Side-chain requirements for a minibinder against a Ferrimicrobium DinB superfamily protein

The starting design is a 72-residue minibinder that lays two helices across a largely helical face of its target, a DinB superfamily protein from Ferrimicrobium. All structures and binding changes described here are computed, and none has been confirmed by measurement.

Target sequence: MGAEALSQLFVEAFARFNAAVAEVNADSSTAPDPETGEQWDLAHLLGHVSEMLEYWLVEVLRVLAHGPDEPFGRLKRSPERLIRIDQSSRLTVPELRQEIDLRAAASIDLCRILTPAQLNKRGDHPKRGSMTVEAIITEFGIEHLKEHAAQLQSLR

Starting design: SDEDLRMLRRMEKNITELAIKMIIAVLKFANKDDDGENEEVANELLSGVFEIVENLMKRFEELKKKVEEKEQ

The predicted pose of the binder on its target:
């Protein structure tokens, strides 16, 4: 997949996400997780999206800067992620949307400028193994946005 | 205080976003050069910028922990 096609997929995913946010009931929350009982209000969900965009964008840039098979995704998964989501959710909904807009724009700009060689550079994920930059962007950027857009639409 | 933590997060995020823009600009510089002459310089700049960002992120995590501990 070329850089332009990848960036277009990101644009479409982000447009879908924004449309879902604009129509969501600000007072709605996720259904309780059947296993944990966890419920997120809109600010926590947006905080998670904002945190994930920053995290994986920085990890993609780490892989690009340091050459082949660079370890990425080394941030601790459980308590530190939850703490960061909680901290981000203390921002207002407009502030979170502005953050997400800026980070998505940066991700799209990155996609547009990547060469085939850069897209094929590989990082080593501790659980998923070797992933190309293209796969990292697709899974942790594009598909993650689409997943949460669908989640927001179910809260309408 | 919650206000202090919120301020620290905003500062951290603003610096990180600026660094990402700088890295993207360096990649654009590298990608203009068909002969690859810019690529080695760009890689050195990318490494330097990334190390600075990583150190700042660690510093912000330490400061956030100290602020949280003082509230106890």
């Amino acid at each position: 997949m070329g850089a332009e096609a990848l960036s277009q997929l990101f644009v479409e995913a982000f447009a879908r996400f924004n449309a879902a946010v604009a129509e969501v009931n600000a007072d709605s929350s996720t259904a309780p997780d059947p296993e944990t009982g966890e419920q997120w209000d809109l600010a926590h969900l947006l905080g998670h999206v904002s945190e994930m965009l920053e995290y994986w964008l920085v990890e993609v840039l780490r892989v690009l800067a340091h050459g082949p098979d660079e370890p990425f995704g080394r941030l601790k998964r459980s308590p530190e992620r939850l703490i960061r989501i909680d901290q981000s959710s203390r921002l207002t909904v407009p502030e979170l949307r502005q953050e997400i807009d800026l980070r998505a724009a940066a991700s799209i700009d990155l996609c547009r400028i990547l060469t085939p060689a850069q897209l094929n550079k590989r990082g080593d994920h501790p659980k998923r193994g070797s992933m190309t930059v293209e796969a990292i962007i697709t899974e942790f950027g594009i598909e993650h946005l689409k997943e949460h857009a669908a989640q927001l639409q179910s809260l309408r | 205080s919650d206000e202090d933590l919120r301020m620290l997060r905003r500062m951290e995020k603003n610096i990180t976003e600026l660094a990402i823009k700088m890295i993207i600009a360096v990649l654009k510089f590298a990608n203009k050069d068909d002969d690859g002459e810019n690529e080695e310089v760009a890689n050195e700049l990318l490494s330097g910028v990334f190390e600075i960002v990583e150190n700042l992120m660690k510093r912000f995590e330490e400061l956030k922990k100290k602020v949280e501990e003082k509230e106890q």

The binder's first helix sets I20, I23 and I24 against a nonpolar patch formed by target L57, V58, L61 and A106. Toward one end, binder R10 forms a salt bridge with target E95; toward the other, binder N31 hydrogen-bonds to target Q118 and the backbone of target I113. The second helix brings binder L46 and F50 against target R62, A65 and H66. Each mutant is made from, and compared with, the best design so far, called the current lead. Mutations always refer to the binder.

1. The first mutant combines E54D and E61N in the second helix, where the original glutamates form salt bridges with target R62 and R84, respectively. Its predicted binding is probably indistinguishable from that of the starting design, which remains the current lead. The shorter aspartate still reaches target R62, while the asparagine has no lasting partner, suggesting that the bridge from binder position 61 is dispensable.

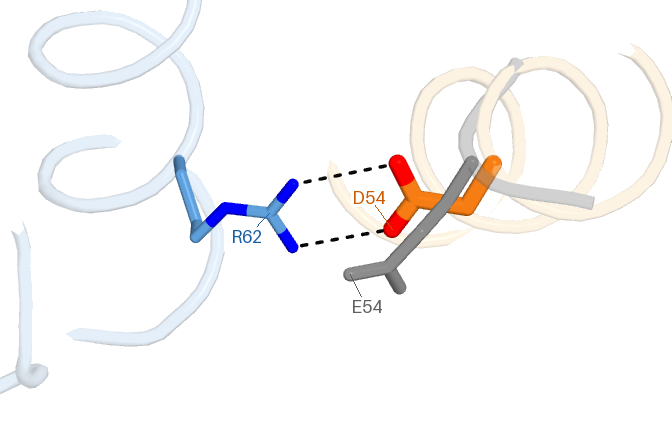
E54D beside target R62, with the old side chain in gray, the new one in orange and the target in blue. The close-ups each come from a single predicted structure, whose polar contacts are dashed; a bond that most other predictions lack is treated as absent in the text.

2. I24E and F50I alter both helices: binder I24 rests on target A106, and binder F50 on target R62 and H66. With these mutations, the complex is predicted to form less readily, and they are discarded. No reliable pose emerges, so the new contacts are unknown. Burying a carboxylate or giving up a broad aromatic surface could each be costly.

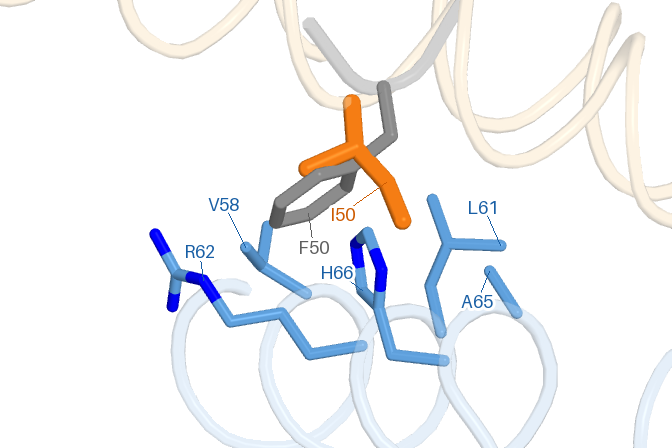
F50I with target V58, L61, R62, A65 and H66.

3. R6Y and S47A replace residues that only graze the target, the arginine at R90 and the serine at A65 and H66. In short, the prediction is likely no change in binding, and neither is kept. Neither new side chain finds a steady partner, so the mutant appears to give up marginal contacts and build nothing in their place.

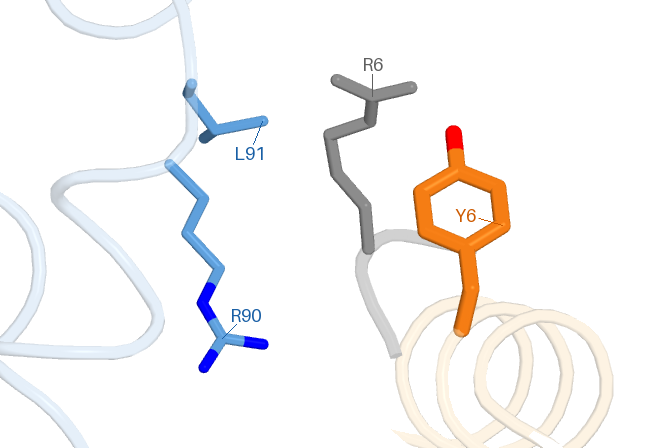
R6Y with target R90 and L91.

4. D2S removes an aspartate near the binder's amino terminus that pairs with target R90. The computed binding verdict is neutral, and the current lead stands. The serine makes no persistent contact, and the bridge from binder E61 to target R84 also lapses. Both ion pairs probably contribute little, as is common where water competes for exposed charges.

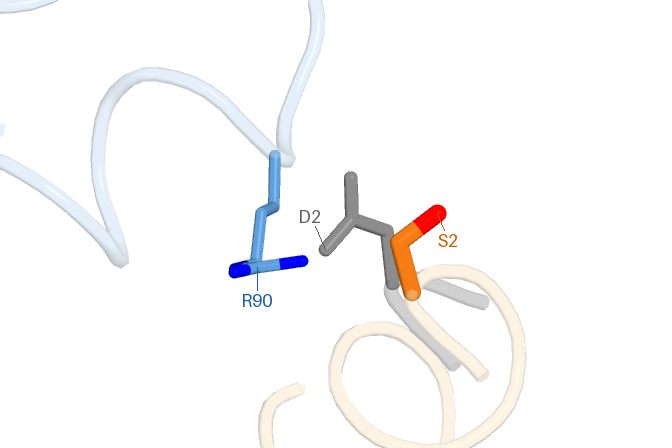
D2S with target R90.

5. R9T replaces an arginine that lies against target Q87 and hydrogen-bonds to its backbone, while S47R lengthens the serine that skims target A65 and H66. The prediction flags this mutant as probably tighter, and it becomes the current lead. Binder T9 now touches target L91, binder R47 rests on target H66, and binder K13 gains contacts with target L91 and R103. The long arginine plausibly spans a gap that serine and alanine cannot, although either mutation could supply the gain.

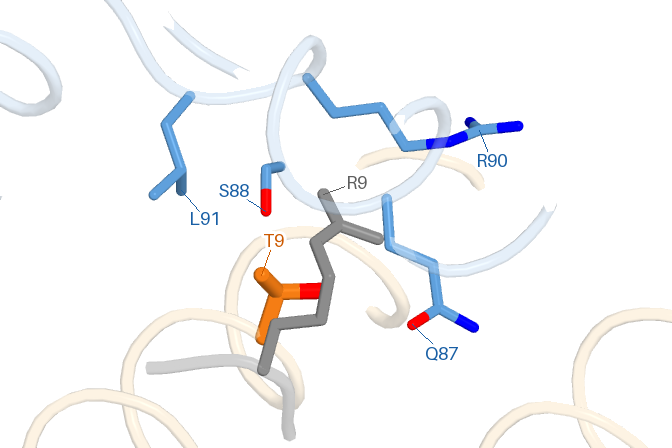
R9T with target Q87, S88, R90 and L91.

6. E17Q and E54Y remove two binder charges, the first lying against target L102 and the second paired with target R62. Upon these mutations, the complex is expected to form more readily, and both are carried forward. Binder Q17 keeps the contact with target L102 and adds a hydrogen bond to target R103, whereas binder Y54 has no stable partner. A neutral side chain may sit more comfortably than a carboxylate beside a leucine, but the two mutations cannot be credited separately.

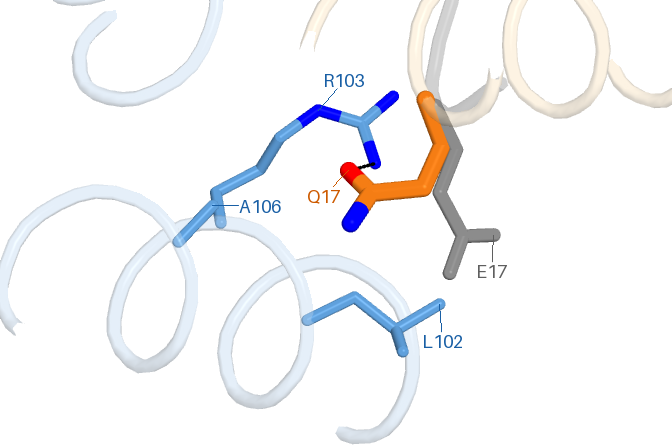
E17Q with target L102, R103 and A106.

7. K13L and K64L exchange two lysines for leucines. Binder K13 forms a salt bridge with target E54, hydrogen-bonds to target S88 and contacts target L91, E99 and R103; binder K64 hydrogen-bonds to target Q87. In brief, predicted binding is likely worse, and the mutant is set aside. Binder L13 retains only target E99, and binder L64 scarcely reaches target Q87. Leucine can imitate the hydrocarbon stem of lysine but not its charged tip, which may matter at either site.

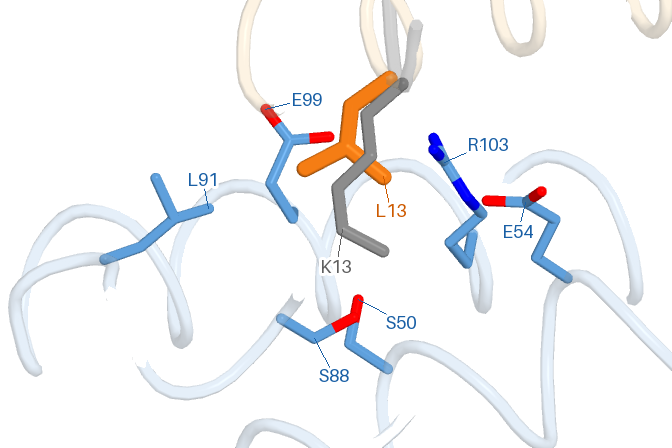
K13L with target S50, E54, S88, L91, E99 and R103.

8. L27I alters a leucine in glancing contact with target L61, L64, L110, I113 and Q118, and N43Q extends an asparagine that brushes target A65. For this pair, the modelled binding verdict is neutral, so the current lead is retained. Binder I27 settles on target I113, and binder Q43 hydrogen-bonds to the backbone of target L64 and A65. These bonds may merely repay the cost of displacing water and ordering a flexible side chain.

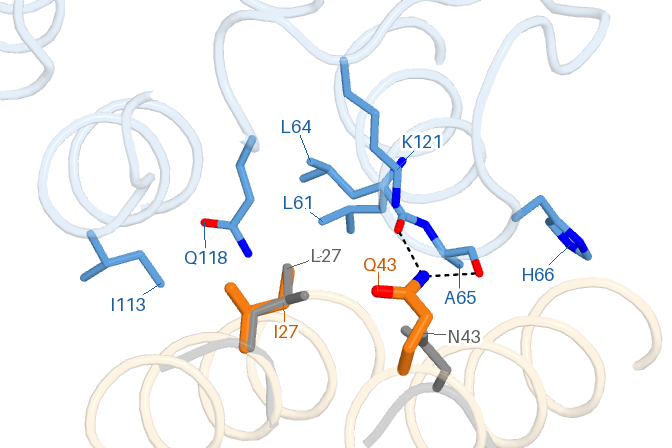
L27I and N43Q with target residues including L61, L64, A65 and I113.

9. R6Q and E12K lie early in the first helix, where binder R6 leans on target R90 and binder E12 forms a salt bridge with target R84. The mutant is flagged in prediction as probably far looser than the current lead and is dropped. Binder Q6 hardly meets target R90, binder K12 has no steady partner, and the unmutated binder K13 loses its hold on target E54 and S88. Charge reversal near an arginine is the likelier cause, since position 6 accepted tyrosine in an earlier background, but it is not tested alone.

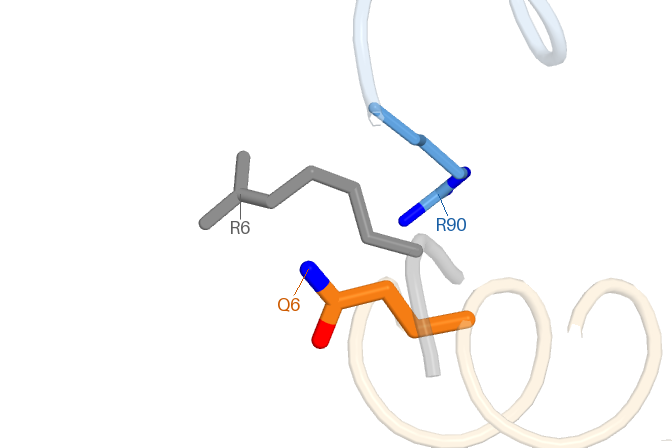
R6Q with target R90.

10. L27I is now made by itself, at the leucine loosely bordering target L64, I113 and their neighbors. The complex is predicted to form as readily as before, and the mutation is not adopted. Isoleucine makes firmer contact with target L64 and I113, but this edge of the nonpolar patch seems to accept either isomer equally well.

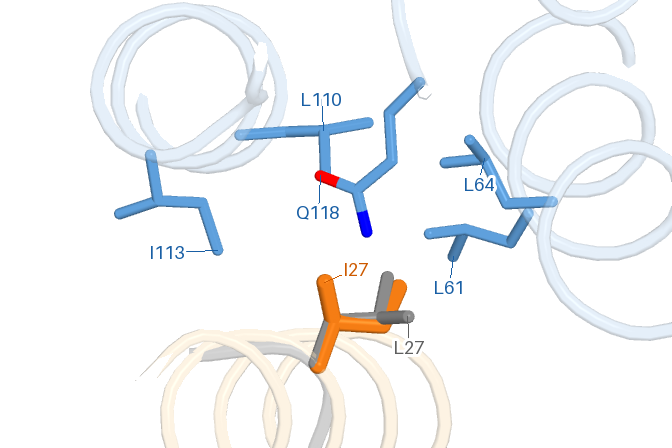
L27I with target L61, L64, L110, I113 and Q118.

11. K13S shortens the lysine that engages target E54, S88 and L91, and Q17L replaces the glutamine that touches target L102 and hydrogen-bonds to target R103. The computed result, in short, is likely worse binding, and the current lead stays. Binder S13 hydrogen-bonds to target E99 and R103, while binder L17 keeps target L102. The serine's bonds may be a poor substitute for the lysine's reach and charge, though this mutant alone cannot exclude a cost at position 17.

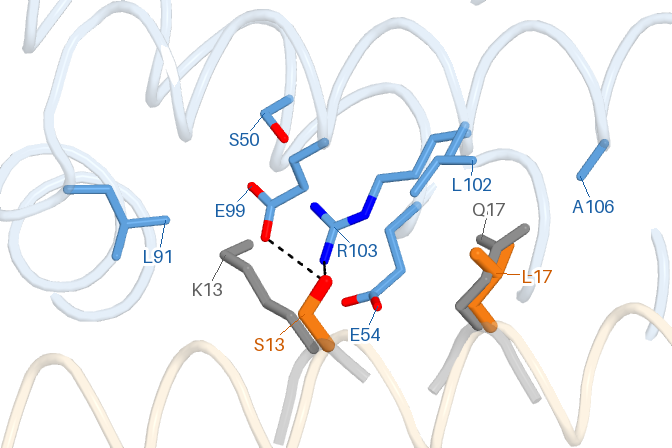
K13S and Q17L with target residues including E54, E99, L102 and R103.

12. I23Q puts an amide in place of a first-helix isoleucine that rests on target L61. Here the predicted binding verdict is favorable, and the mutant becomes the current lead. Glutamine preserves that contact, while binder N43 and R47 close onto target A65, the arginine hydrogen-bonding to its backbone. The gain belongs to this one mutation, but its mechanism may be indirect, through a better seating of the second helix.

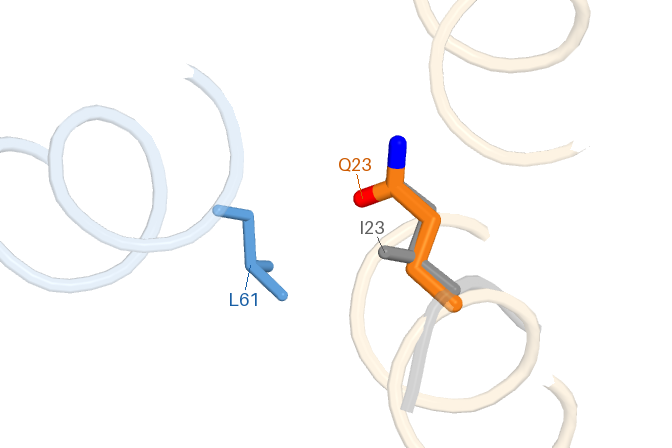
I23Q with target L61.

13. I52L changes a second-helix residue with no regular target contact, and K64M replaces the lysine that hydrogen-bonds to target Q87. Modelled binding is probably looser than in the current lead, and neither is retained. Binder L52 stays out of contact, and binder M64 only grazes target Q87 and R90; a new bridge from binder E68 to target R90 does not compensate. Both mutants lacking binder K64 fare worse, which suggests a role for its amine, although each carries another mutation.

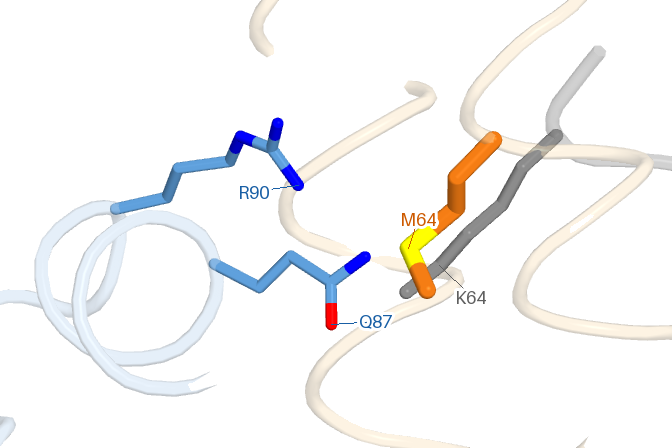
K64M with target Q87 and R90.

14. D2E lengthens an aspartate that by now has no steady partner, and T16Q lengthens a threonine lying against target E54. With both in place, the complex is expected to form just as readily, leaving the current lead unchanged. Binder E2 pairs with target R90, and binder Q16 reaches target V58 as well as E54. Restoring the terminal salt bridge appears to matter as little as removing it.

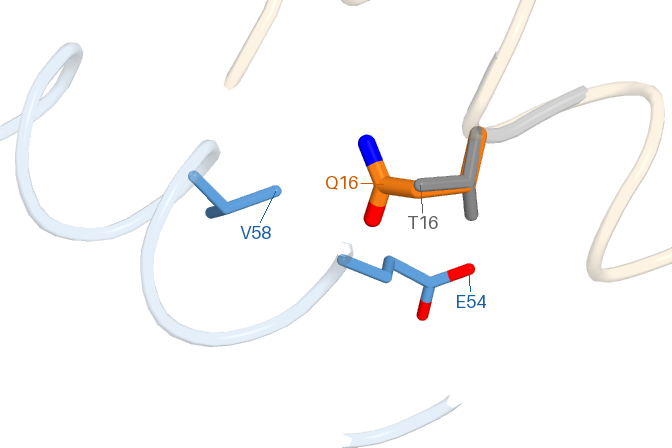
T16Q with target E54 and V58.

15. K13G deletes the side chain that spans target E54, S88, L91 and E99, while N43L replaces an asparagine resting on target A65. Put briefly, the prediction is likely worse binding, and the mutant is rejected. Binder L43 maintains its contact, but binder G13 only brushes target E54 and R103, and binder Q17 loses target R103. Loss of the lysine's network is the probable cause, perhaps compounded by glycine's low helix propensity.

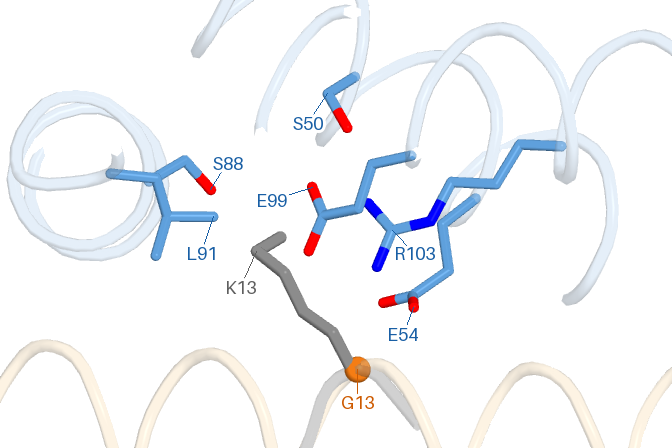
K13G with target S50, E54, S88, L91, E99 and R103.

16. R10K alters the arginine that lies on target L91 and pairs with target E95, and I24T alters the isoleucine seated on target A106 and L110. The computed verdict on binding is unfavorable, and the current lead is kept. Binder K10 preserves the arginine's partners, whereas binder T24 loses target A106. Together with the earlier I24E mutant, this suggests that position 24 needs nonpolar bulk, though neither mutation is isolated.

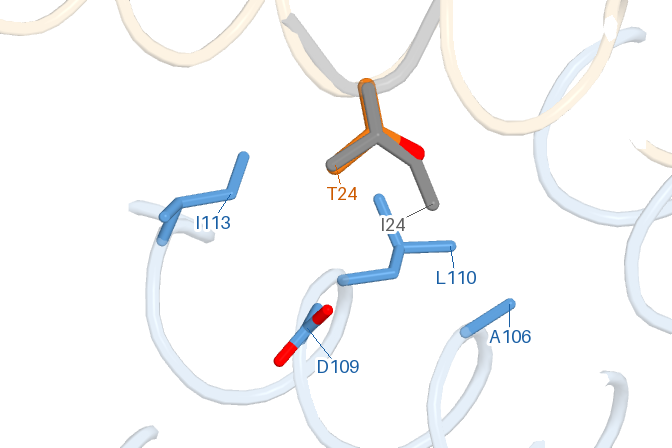
I24T with target A106, D109, L110 and I113.

17. D34K reverses a charge in the loop between the binder's helices, at a residue with no sustained target contact. The prediction marks it as probably looser than the current lead, and it is not carried forward. The lysine has no steady partner either, so contacts do not explain the result. An effect on loop conformation or long-range electrostatics is possible.

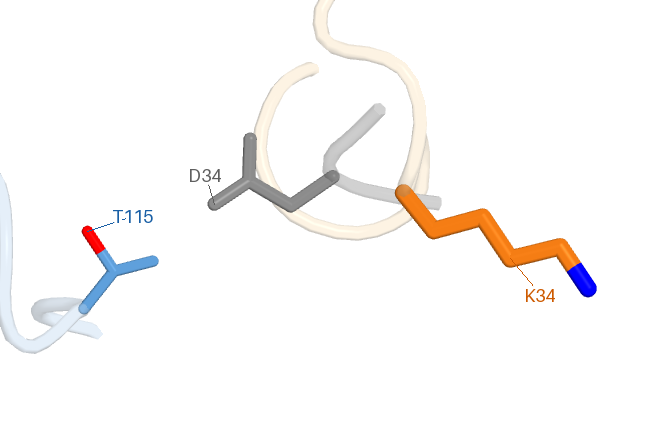
D34K with target T115.

18. Q17L is made alone, replacing the glutamine that lies against target L102 and R103 and hydrogen-bonds to the latter. Upon this mutation, the modelled complex forms about as readily, and glutamine is retained. Leucine touches the same residues without the hydrogen bond, which therefore seems inessential; this points to K13S as the liability in mutant 11. The bridge from binder K13 to target E54 also disappears, implying that the lysine's value extends beyond that ion pair.

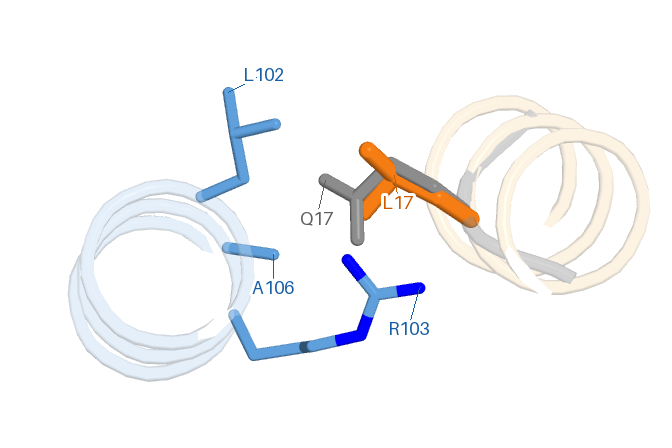
Q17L with target L102, R103 and A106.

19. V26A trims a first-helix valine with no consistent target contact, and L46M replaces a second-helix leucine resting on target A65. In short, predicted binding is likely worse, and neither mutation is kept. Binder M46 still meets target A65 and binder A26 remains out of contact, so the interface offers no clear explanation. Poorer packing within the binder is one possibility.

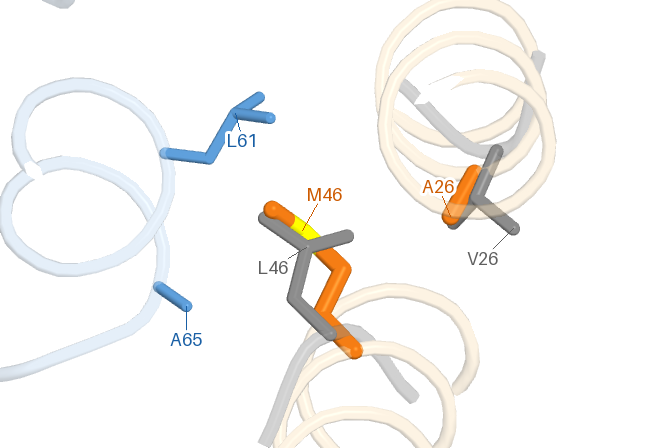
L46M and V26A with target L61 and A65.

The best design overall is mutant 12, which carries R9T, E17Q, I23Q, S47R and E54Y. It is predicted to bind far better than the starting design, and its interface is modelled with confidence.

Final design: SDEDLRMLTRMEKNITQLAIKMQIAVLKFANKDDDGENEEVANELLRGVFEIVYNLMKRFEELKKKVEEKEQ

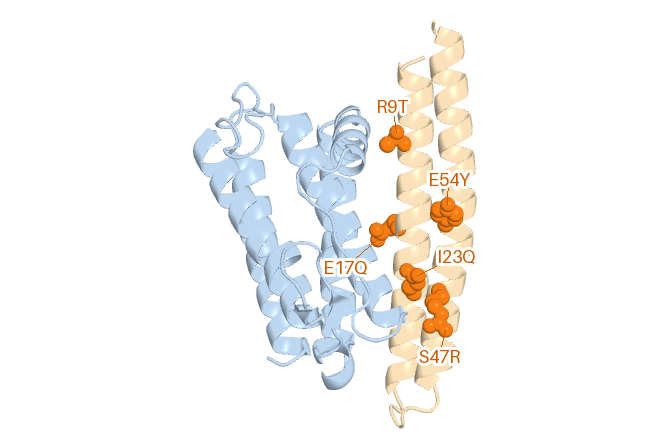
The whole final complex, with the target in pale blue, the binder in pale orange and the side chains that differ from the start as orange spheres.

Against this target, the predictions favor a nonpolar center bordered by long polar side chains. Binder I20, I24 and F50 cover target L57, V58, L61, A106 and L110, with hydrophobic bulk apparently preferred at position 24. Binder position 13 favors lysine, whose stem and charged tip suit the mixed site around target E54, S88, L91 and E99. Binder R10 and N31 keep their flanking contacts from the starting design to the final one, although their separate contributions are untested.

Around this center, the predictions favor glutamine at binder position 23, the only gain traced to a single mutation. With less certainty, they favor an uncharged residue at 17, arginine at 47 reaching target A65 and H66, and lysine at 64 facing target Q87; binder T9 and Y54 accompany gains without being isolated. They discourage replacing binder K13, making position 24 polar, reversing the charge of binder E12 or D34, and assuming that residues outside the interface are free to change. Added contacts at binder positions 2, 16, 27 and 43 bring no predicted benefit in the mutants that alter them.